Q: Which surface of the target, an IS3 family transposase from Gammaproteobacteria, does this nanobody cover? Both chains are numbered sequentially, without an antibody scheme.

Target: HHPDKRCARAQRDDWLKTEIQRVYDENHQVYGVRKVWRQLLREGIRVARCTVARLMAVMGLAGVLRGKKVRTT

Starting nanobody: EVQLQESGGGLVQAGGSLRLSCAASGSLSSDYNEGWYRQAPGKQREVVAVIFSTGYTYYVDSVKGRFTISRDNAKNTVYLQMNSLKPEDTAVYYCNVQDKGRPYYTEWGKGTLVTVSS

Modelled complex:
């Protein structure tokens, strides 16, 4: 077995998860992918929207949708 | 419980250089990221550079080739070497740590002012 095979992308993903959690919490835990992504771009964090979507899904974060119950896992 | 102490800010002419330091103390795990963010008047805070626990780095595009982040683990200190400074680099620079031993833990320094005159 190998103790660690992480690459630069895996390290950046870990950093991005912390940034995503911060932005989500700072905006009352109601931002979806697009709003989180836009805020990260304003902060100079270059990231694709699909990467934000993937990471939020892994983290169990979701935004508030019109006419739908607010739920995250 | 983590305390960050920045130093090295000041006034410098365009084209000049500065080196910022951030000393960390308190309860950090062995697995943390450290970085520099900056905020200019009237703007949102932006990332400048991050150094990961493994030594990989991230830089915002506007500073690539001009700024270098580095870490001295023996001193728990992170440096930002800023070369070829431009007036648009004027901002308060904040040190930041993200301790991966705790879920989504982040601490910020108090900031150090960098002013670049033309």
């Amino acid at each position: 077995h190998h103790p660690d095979k992480r690459c630069a992308r895996a390290q950046r993903d870990d950093w991005l998860k912390t940034e995503i959690q911060r932005v989500y919490d700072e905006n009352h835990q109601v931002y979806g992918v697009r709003k989180v992504w836009r805020q990260l771009l304003r902060e100079g964090i270059r990231v694709a929207r699909c990467t934000v979507a993937r990471l939020m899904a892994v983290m169990g974060l979701a935004g508030v949708l019109r006419g739908k119950k607010v739920r995250t896992t | 419980e983590v305390q960050l102490q920045e130093s090295g800010g000041g006034l410098v002419q365009a084209g000049g250089s500065l080196r910022l330091s951030c000393a960390a103390s308190g309860s950090l795990s062995s697995d943390y990221n450290e970085g520099w963010y900056r905020q200019a008047p009237g703007k949102q805070r932006e990332v400048v550079a991050v150094i990961f626990s493994t030594g990989y780095t991230y830089y915002v595009d506007s500073v690539k080739g001009r700024f270098t982040i580095s870490r001295d683990n023996a001193k728990n200190t992170v440096y930002l070497q800023m070369n070829s400074l431009k007036p648009e680099d004027t901002a308060v620079y904040y040190c930041n740590v993200q301790d991966k031993g705790r879920p989504y833990y982040t601490e910020w320094g108090k900031g150090t002012l960098v002013t670049v005159s033309s």

A: It covers a helical face around target Trp15 and a neighbouring loop, Gly44 to Arg46. Structures and outcomes alike are computed, with each verdict resting on how a modelled interface scores and none on an experiment.

Q: What does leucine in place of binder Tyr58 do?

A: This CDR2 tyrosine lies against target Trp15 and hydrogen-bonds to the backbone of Gly44 and Arg46. Predicted affinity hardly moves, so the parent sequence, the best so far, stays. Leucine keeps only the Trp15 contact, suggesting that hydrophobic packing matters more than those bonds.

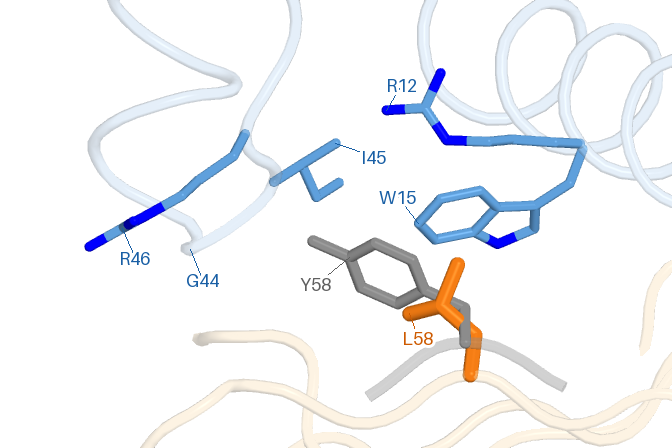
Leucine (orange) in place of Tyr58 (gray), with target Trp15, Gly44 and Arg46 in blue. Dashes in these pictures mark polar contacts in a single prediction; only those that persist from model to model count as bonds in the text.

Q: And lysine in place of Tyr58?

A: The same contacts are at stake, and predicted affinity falls sharply. No reliable pose emerges, but a charge may be poorly suited to covering target Trp15 near two arginines.

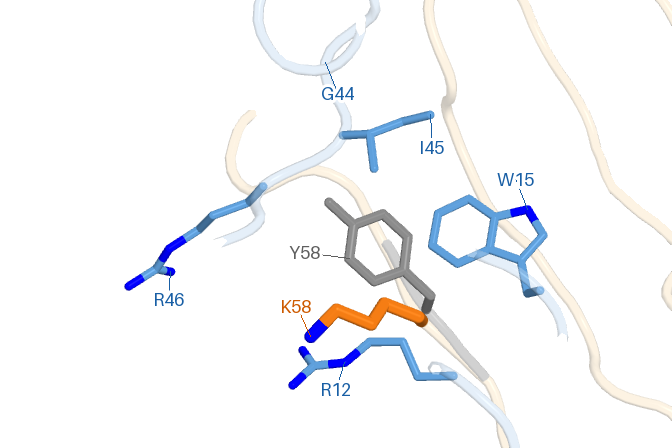
Lysine in place of Tyr58, laid onto the parent's pose, near target Arg12, Trp15 and Arg46.

Q: What about glutamate in place of Phe52?

A: This CDR2 ring rests on target Gln11 and Trp15. The mutant is far inferior by the score. Its placement is uncertain, though trading aromatic packing for a partly buried charge is probably costly.

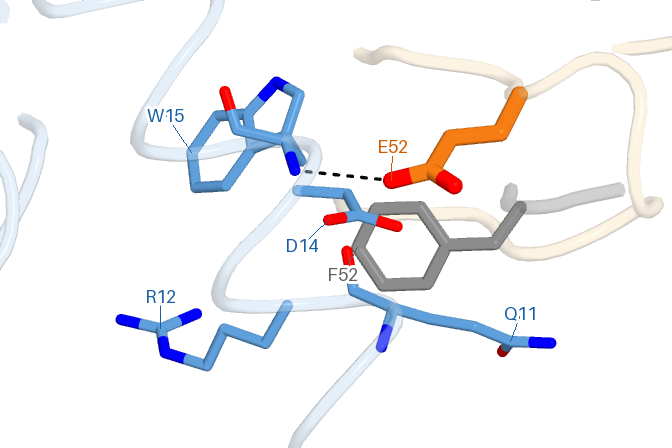
Glutamate in place of Phe52, near target Gln11 and Trp15.

Q: Tyrosine in place of Phe52, together with arginine in place of Thr106?

A: Phe52 meets target Gln11 and Trp15, while Thr106 in CDR3 grazes target Thr18. The pair is predicted to destabilize the complex greatly. Either the hydroxyl or the long cation might fit badly, but there is no dependable structure and neither change is isolated.

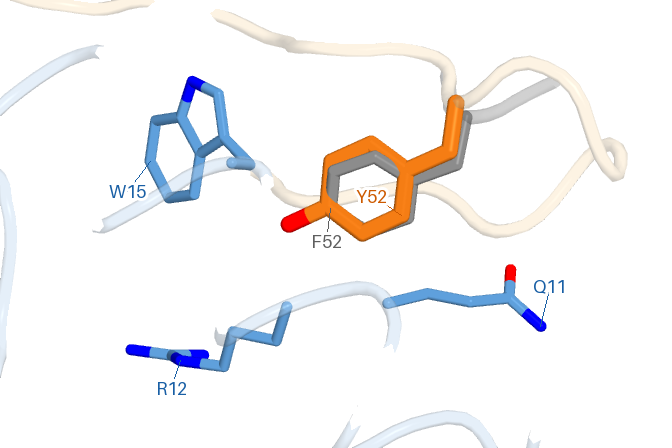
Tyrosine in place of Phe52, beside target Gln11, Arg12 and Trp15.

Q: Serine in place of Gly101?

A: This CDR3 glycine has no stable target contact, and the mutant scores about level. Serine finds no partner either. Binder Tyr56 loses its contact with target Gln11, and binder Lys100 its salt bridge to Asp14, so both seem dispensable.

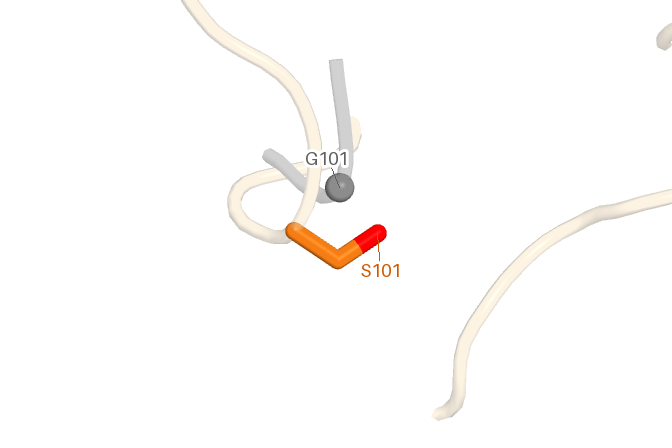
Serine in place of Gly101, with no target residue close enough to draw.

Q: How about lysine in place of Asn33 with tryptophan in place of Tyr58?

A: Asn33 in CDR1 brushes target Trp15, which Tyr58 also covers. The predicted loss is large, and the pose is unresolved. Charge or extra bulk around Trp15 could be responsible.

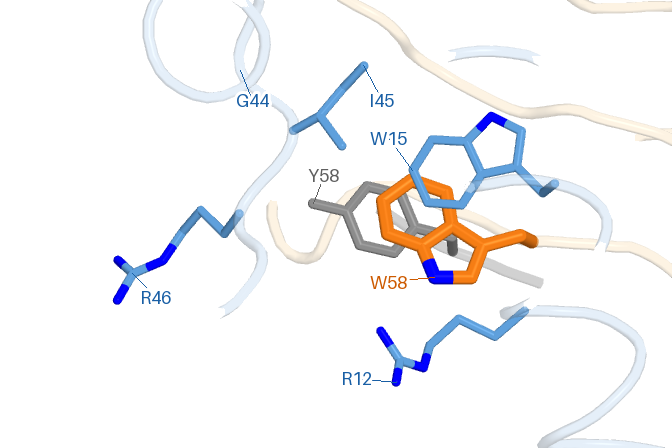
Tryptophan in place of Tyr58, near target Trp15, Gly44 and Arg46.

Q: Tyrosine in place of Val50, plus leucine in place of Gln98?

A: Val50 in CDR2 touches target Trp15; Gln98 in CDR3 touches target Thr18 and hydrogen-bonds to Glu19. This mutant is predicted to bind much more weakly. Without a trustworthy pose, crowding of Trp15 and loss of a polar contact are only possibilities.

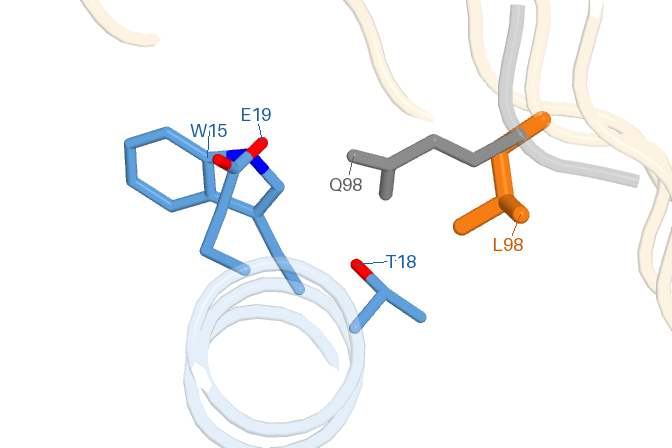
Leucine in place of Gln98, near target Trp15, Thr18 and Glu19.

Q: Phenylalanine in place of Tyr56?

A: This CDR2 tyrosine lies along target Cys7, Ala8 and Gln11. Predicted affinity rises, and the mutant replaces the starting design as the parent sequence. The ring now touches only Ala8, so the contacts do not explain the gain; perhaps the hydroxyl is unfavorable there.

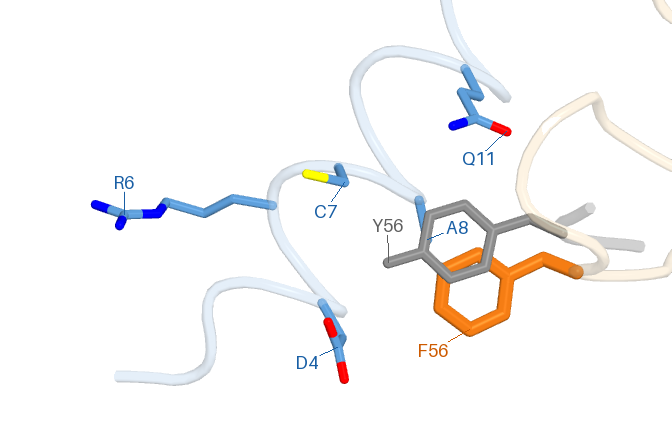
Phenylalanine in place of Tyr56, beside target Cys7, Ala8 and Gln11.

Q: What happens with histidine in place of both Phe52 and Lys100?

A: Phe52 sits on target Gln11 and Trp15, and Lys100 in CDR3 against target Asp14. The result is a predicted loss. The pose shifts, with His52 meeting target Asp14 and Trp15, and His100 target Thr18 and Gln21. Binder Asn33 and Phe56 gain contacts, but framework Tyr37 and Gln44 lose hydrogen bonds to target Trp15 and Gln39, which may contribute.

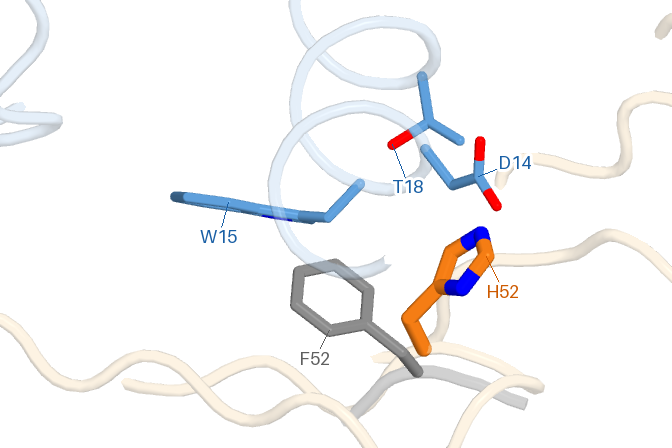
Histidine in place of Phe52, with the old binder laid onto the new pose, near target Asp14 and Trp15.

Q: Histidine in place of Thr106?

A: The threonine only skims target Thr18. Predicted binding is essentially unchanged, so the parent sequence stays. Histidine reaches target Thr18 and Arg22, but that added packing apparently earns little.

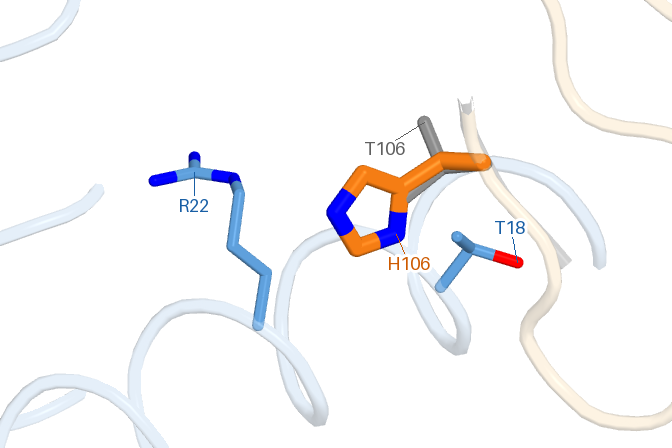
Histidine in place of Thr106, beside target Thr18 and Arg22.

Q: Glycine in place of Phe56?

A: The ring touches target Ala8. The mutant roughly ties by the score, and Phe56 stays. Glycine makes no lasting contact, suggesting that the earlier gain owes more to removing tyrosine's hydroxyl than to ring packing.

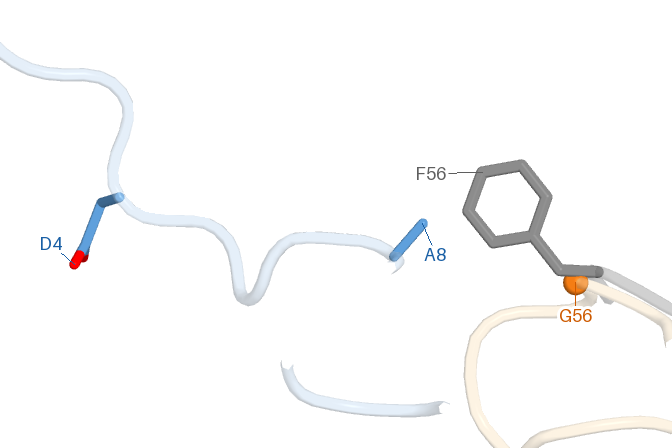
Glycine in place of Phe56, near target Asp4 and Ala8.

Q: Leucine in place of Thr54?

A: This CDR2 threonine touches and hydrogen-bonds to target Gln11. The mutant is predicted to bind more tightly and becomes the parent sequence. Leucine packs against Gln11 and bonds to it through its backbone. Binder Ser53 gains a hydrogen bond to Gln11, Phe56 touches it too, and Phe52 reaches target Arg12, so the whole loop probably seats better.

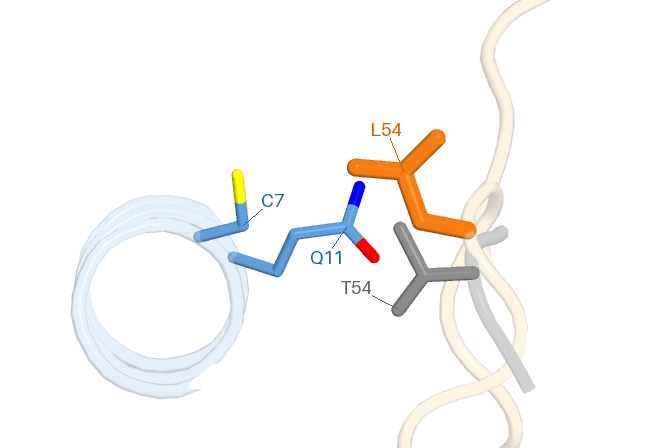
Leucine in place of Thr54, beside target Cys7 and Gln11.

Q: Isoleucine in place of Leu28?

A: This CDR1 leucine has no persistent target partner. Predicted affinity holds steady, probably because isoleucine also stays off the interface.

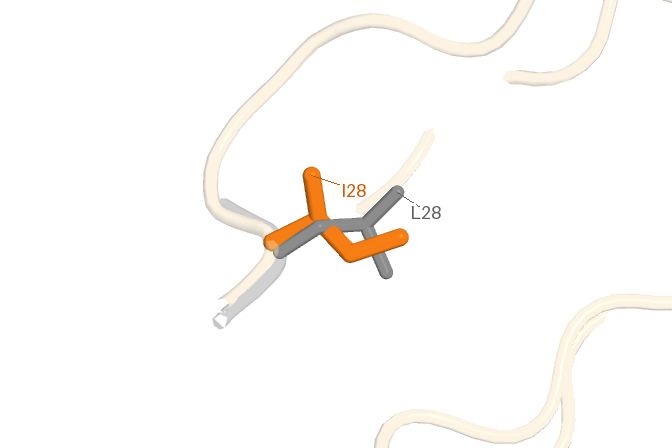
Isoleucine in place of Leu28, with no target residue close enough to draw.

Q: Histidine in place of Asp31?

A: Asp31, also in CDR1, lacks a regular target contact. The score is much the same. Histidine makes none either, so the lost charge seems unimportant.

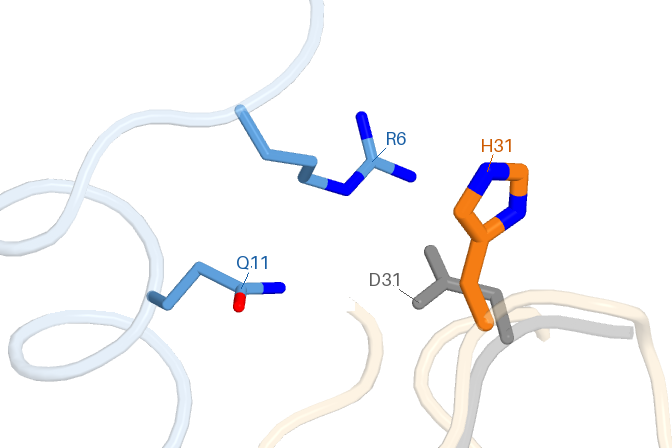
Histidine in place of Asp31, with target Arg6 and Gln11.

Q: Threonine in place of Tyr104?

A: This CDR3 ring spans target Lys17, Thr18, Gln21 and Met59. There is no clear predicted gain or loss. Threonine gives up those contacts, suggesting that the patch contributes little despite its breadth.

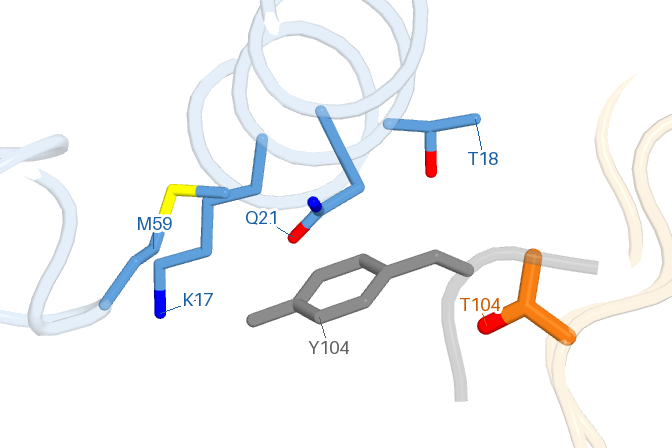
Threonine in place of Tyr104, with target Lys17, Thr18, Gln21 and Met59.

Q: Lysine in place of Ser53, along with phenylalanine in place of Tyr58?

A: Ser53 hydrogen-bonds to target Gln11, and Tyr58 links target Trp15 with the loop backbone. Predicted affinity falls. Lysine scarcely reaches Gln11, and phenylalanine keeps only Trp15. Since leucine is tolerated at 58 in the starting design, the lysine is the likelier cause, though it is not isolated.

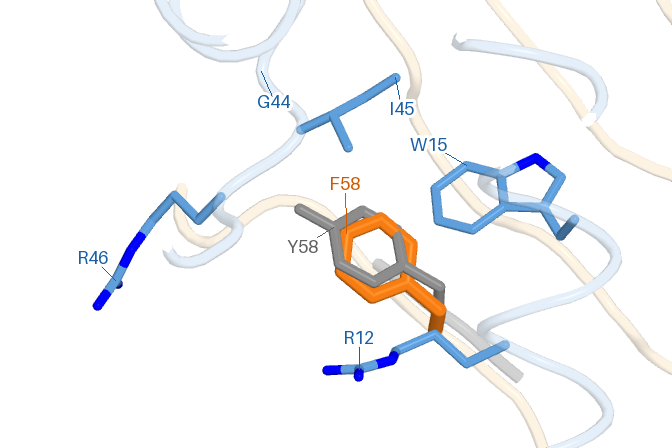
Phenylalanine in place of Tyr58, near target Trp15, Gly44 and Arg46.

Q: Histidine in place of Tyr104?

A: The tyrosine again covers target Lys17, Thr18, Gln21 and Met59. The mutant is comparable by the score, and Tyr104 stays. Histidine holds none of these contacts, further evidence that they are optional.

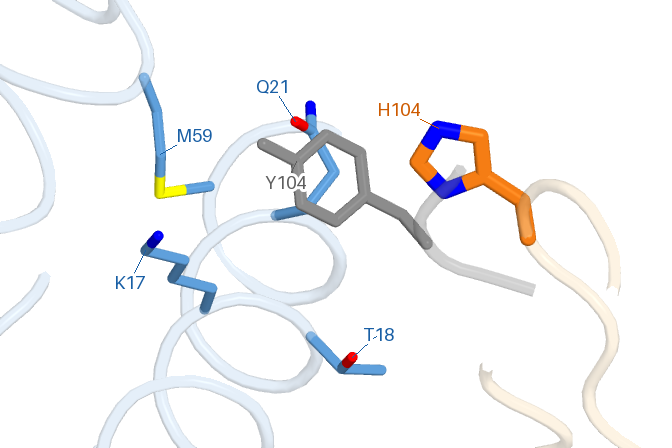
Histidine in place of Tyr104, with target Lys17, Thr18, Gln21 and Met59.

Q: Tyrosine in place of Asp99, combined with histidine in place of Thr106?

A: In CDR3, Asp99 has no consistent contact and Thr106 grazes target Thr18. The pair is predicted to stabilize the complex, and both enter the parent sequence. Tyr99 brushes Thr18, while His106 hydrogen-bonds to its side chain and backbone and packs against it and Arg22. Binder Tyr37 and Gln98 lose hydrogen bonds to target Trp15 and Glu19. His106 alone is neutral in an earlier parent sequence, so Tyr99 may help position it, but the credit cannot be divided.

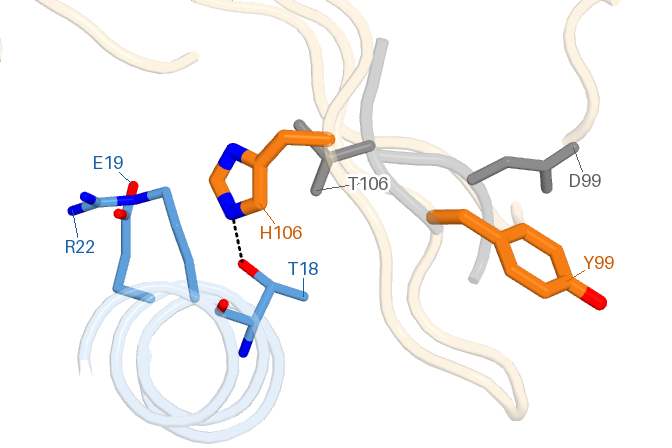
Tyrosine in place of Asp99 and histidine in place of Thr106, near target Thr18, Glu19 and Arg22.

Q: Aspartate in place of Tyr58?

A: The tyrosine now rests on target Arg12 and Trp15 and still bonds to the loop backbone. The mutant is inferior by the score. Aspartate forms a salt bridge with Arg12, which apparently cannot repay uncovering Trp15.

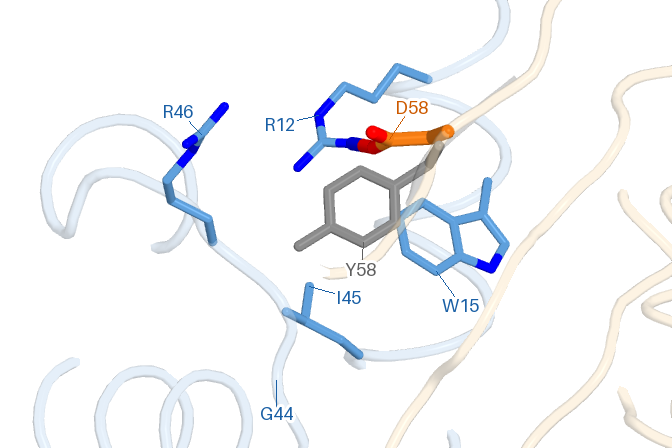
Aspartate in place of Tyr58, near target Arg12, Trp15 and Arg46.

Q: Which design is best overall?

A: The one carrying Leu54, Phe56, Tyr99 and His106, far superior to the start by the score and with a confidently modelled interface: EVQLQESGGGLVQAGGSLRLSCAASGSLSSDYNEGWYRQAPGKQREVVAVIFSLGFTYYVDSVKGRFTISRDNAKNTVYLQMNSLKPEDTAVYYCNVQYKGRPYYHEWGKGTLVTVSS

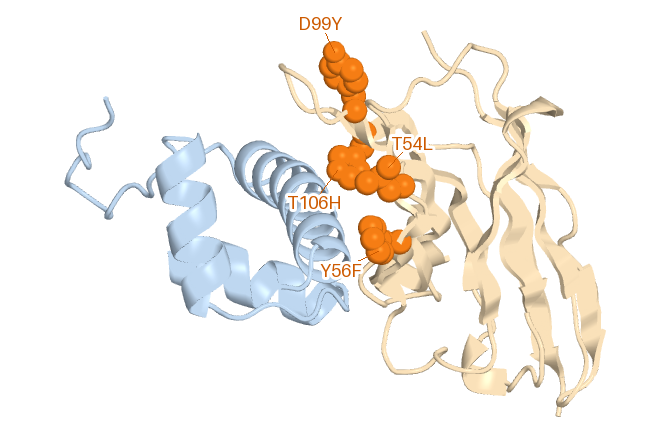
The final complex, with the target pale blue, the binder pale orange and the changed side chains as orange spheres.

Q: What does this target want from a binder?

A: The predictions favor hydrophobic cover for target Trp15: valine at binder position 50, phenylalanine at 52, and tyrosine or leucine at 58. Around target Gln11 they favor Ser53 as a hydrogen-bond partner, leucine at 54, and phenylalanine over tyrosine at 56. At target Thr18 and Arg22, they favor a hydrogen-bonding His106 accompanied by Tyr99.

Framework Tyr37, Gln44, Val47 and Asp61 hold target Glu19, Gln39 and the loop, though no mutant probes them. Binder positions 28, 31, 101 and 104 tolerate the changes tried. The predictions argue against charge at 52 or 58 and, less certainly because those changes come in pairs, against larger rings around Trp15.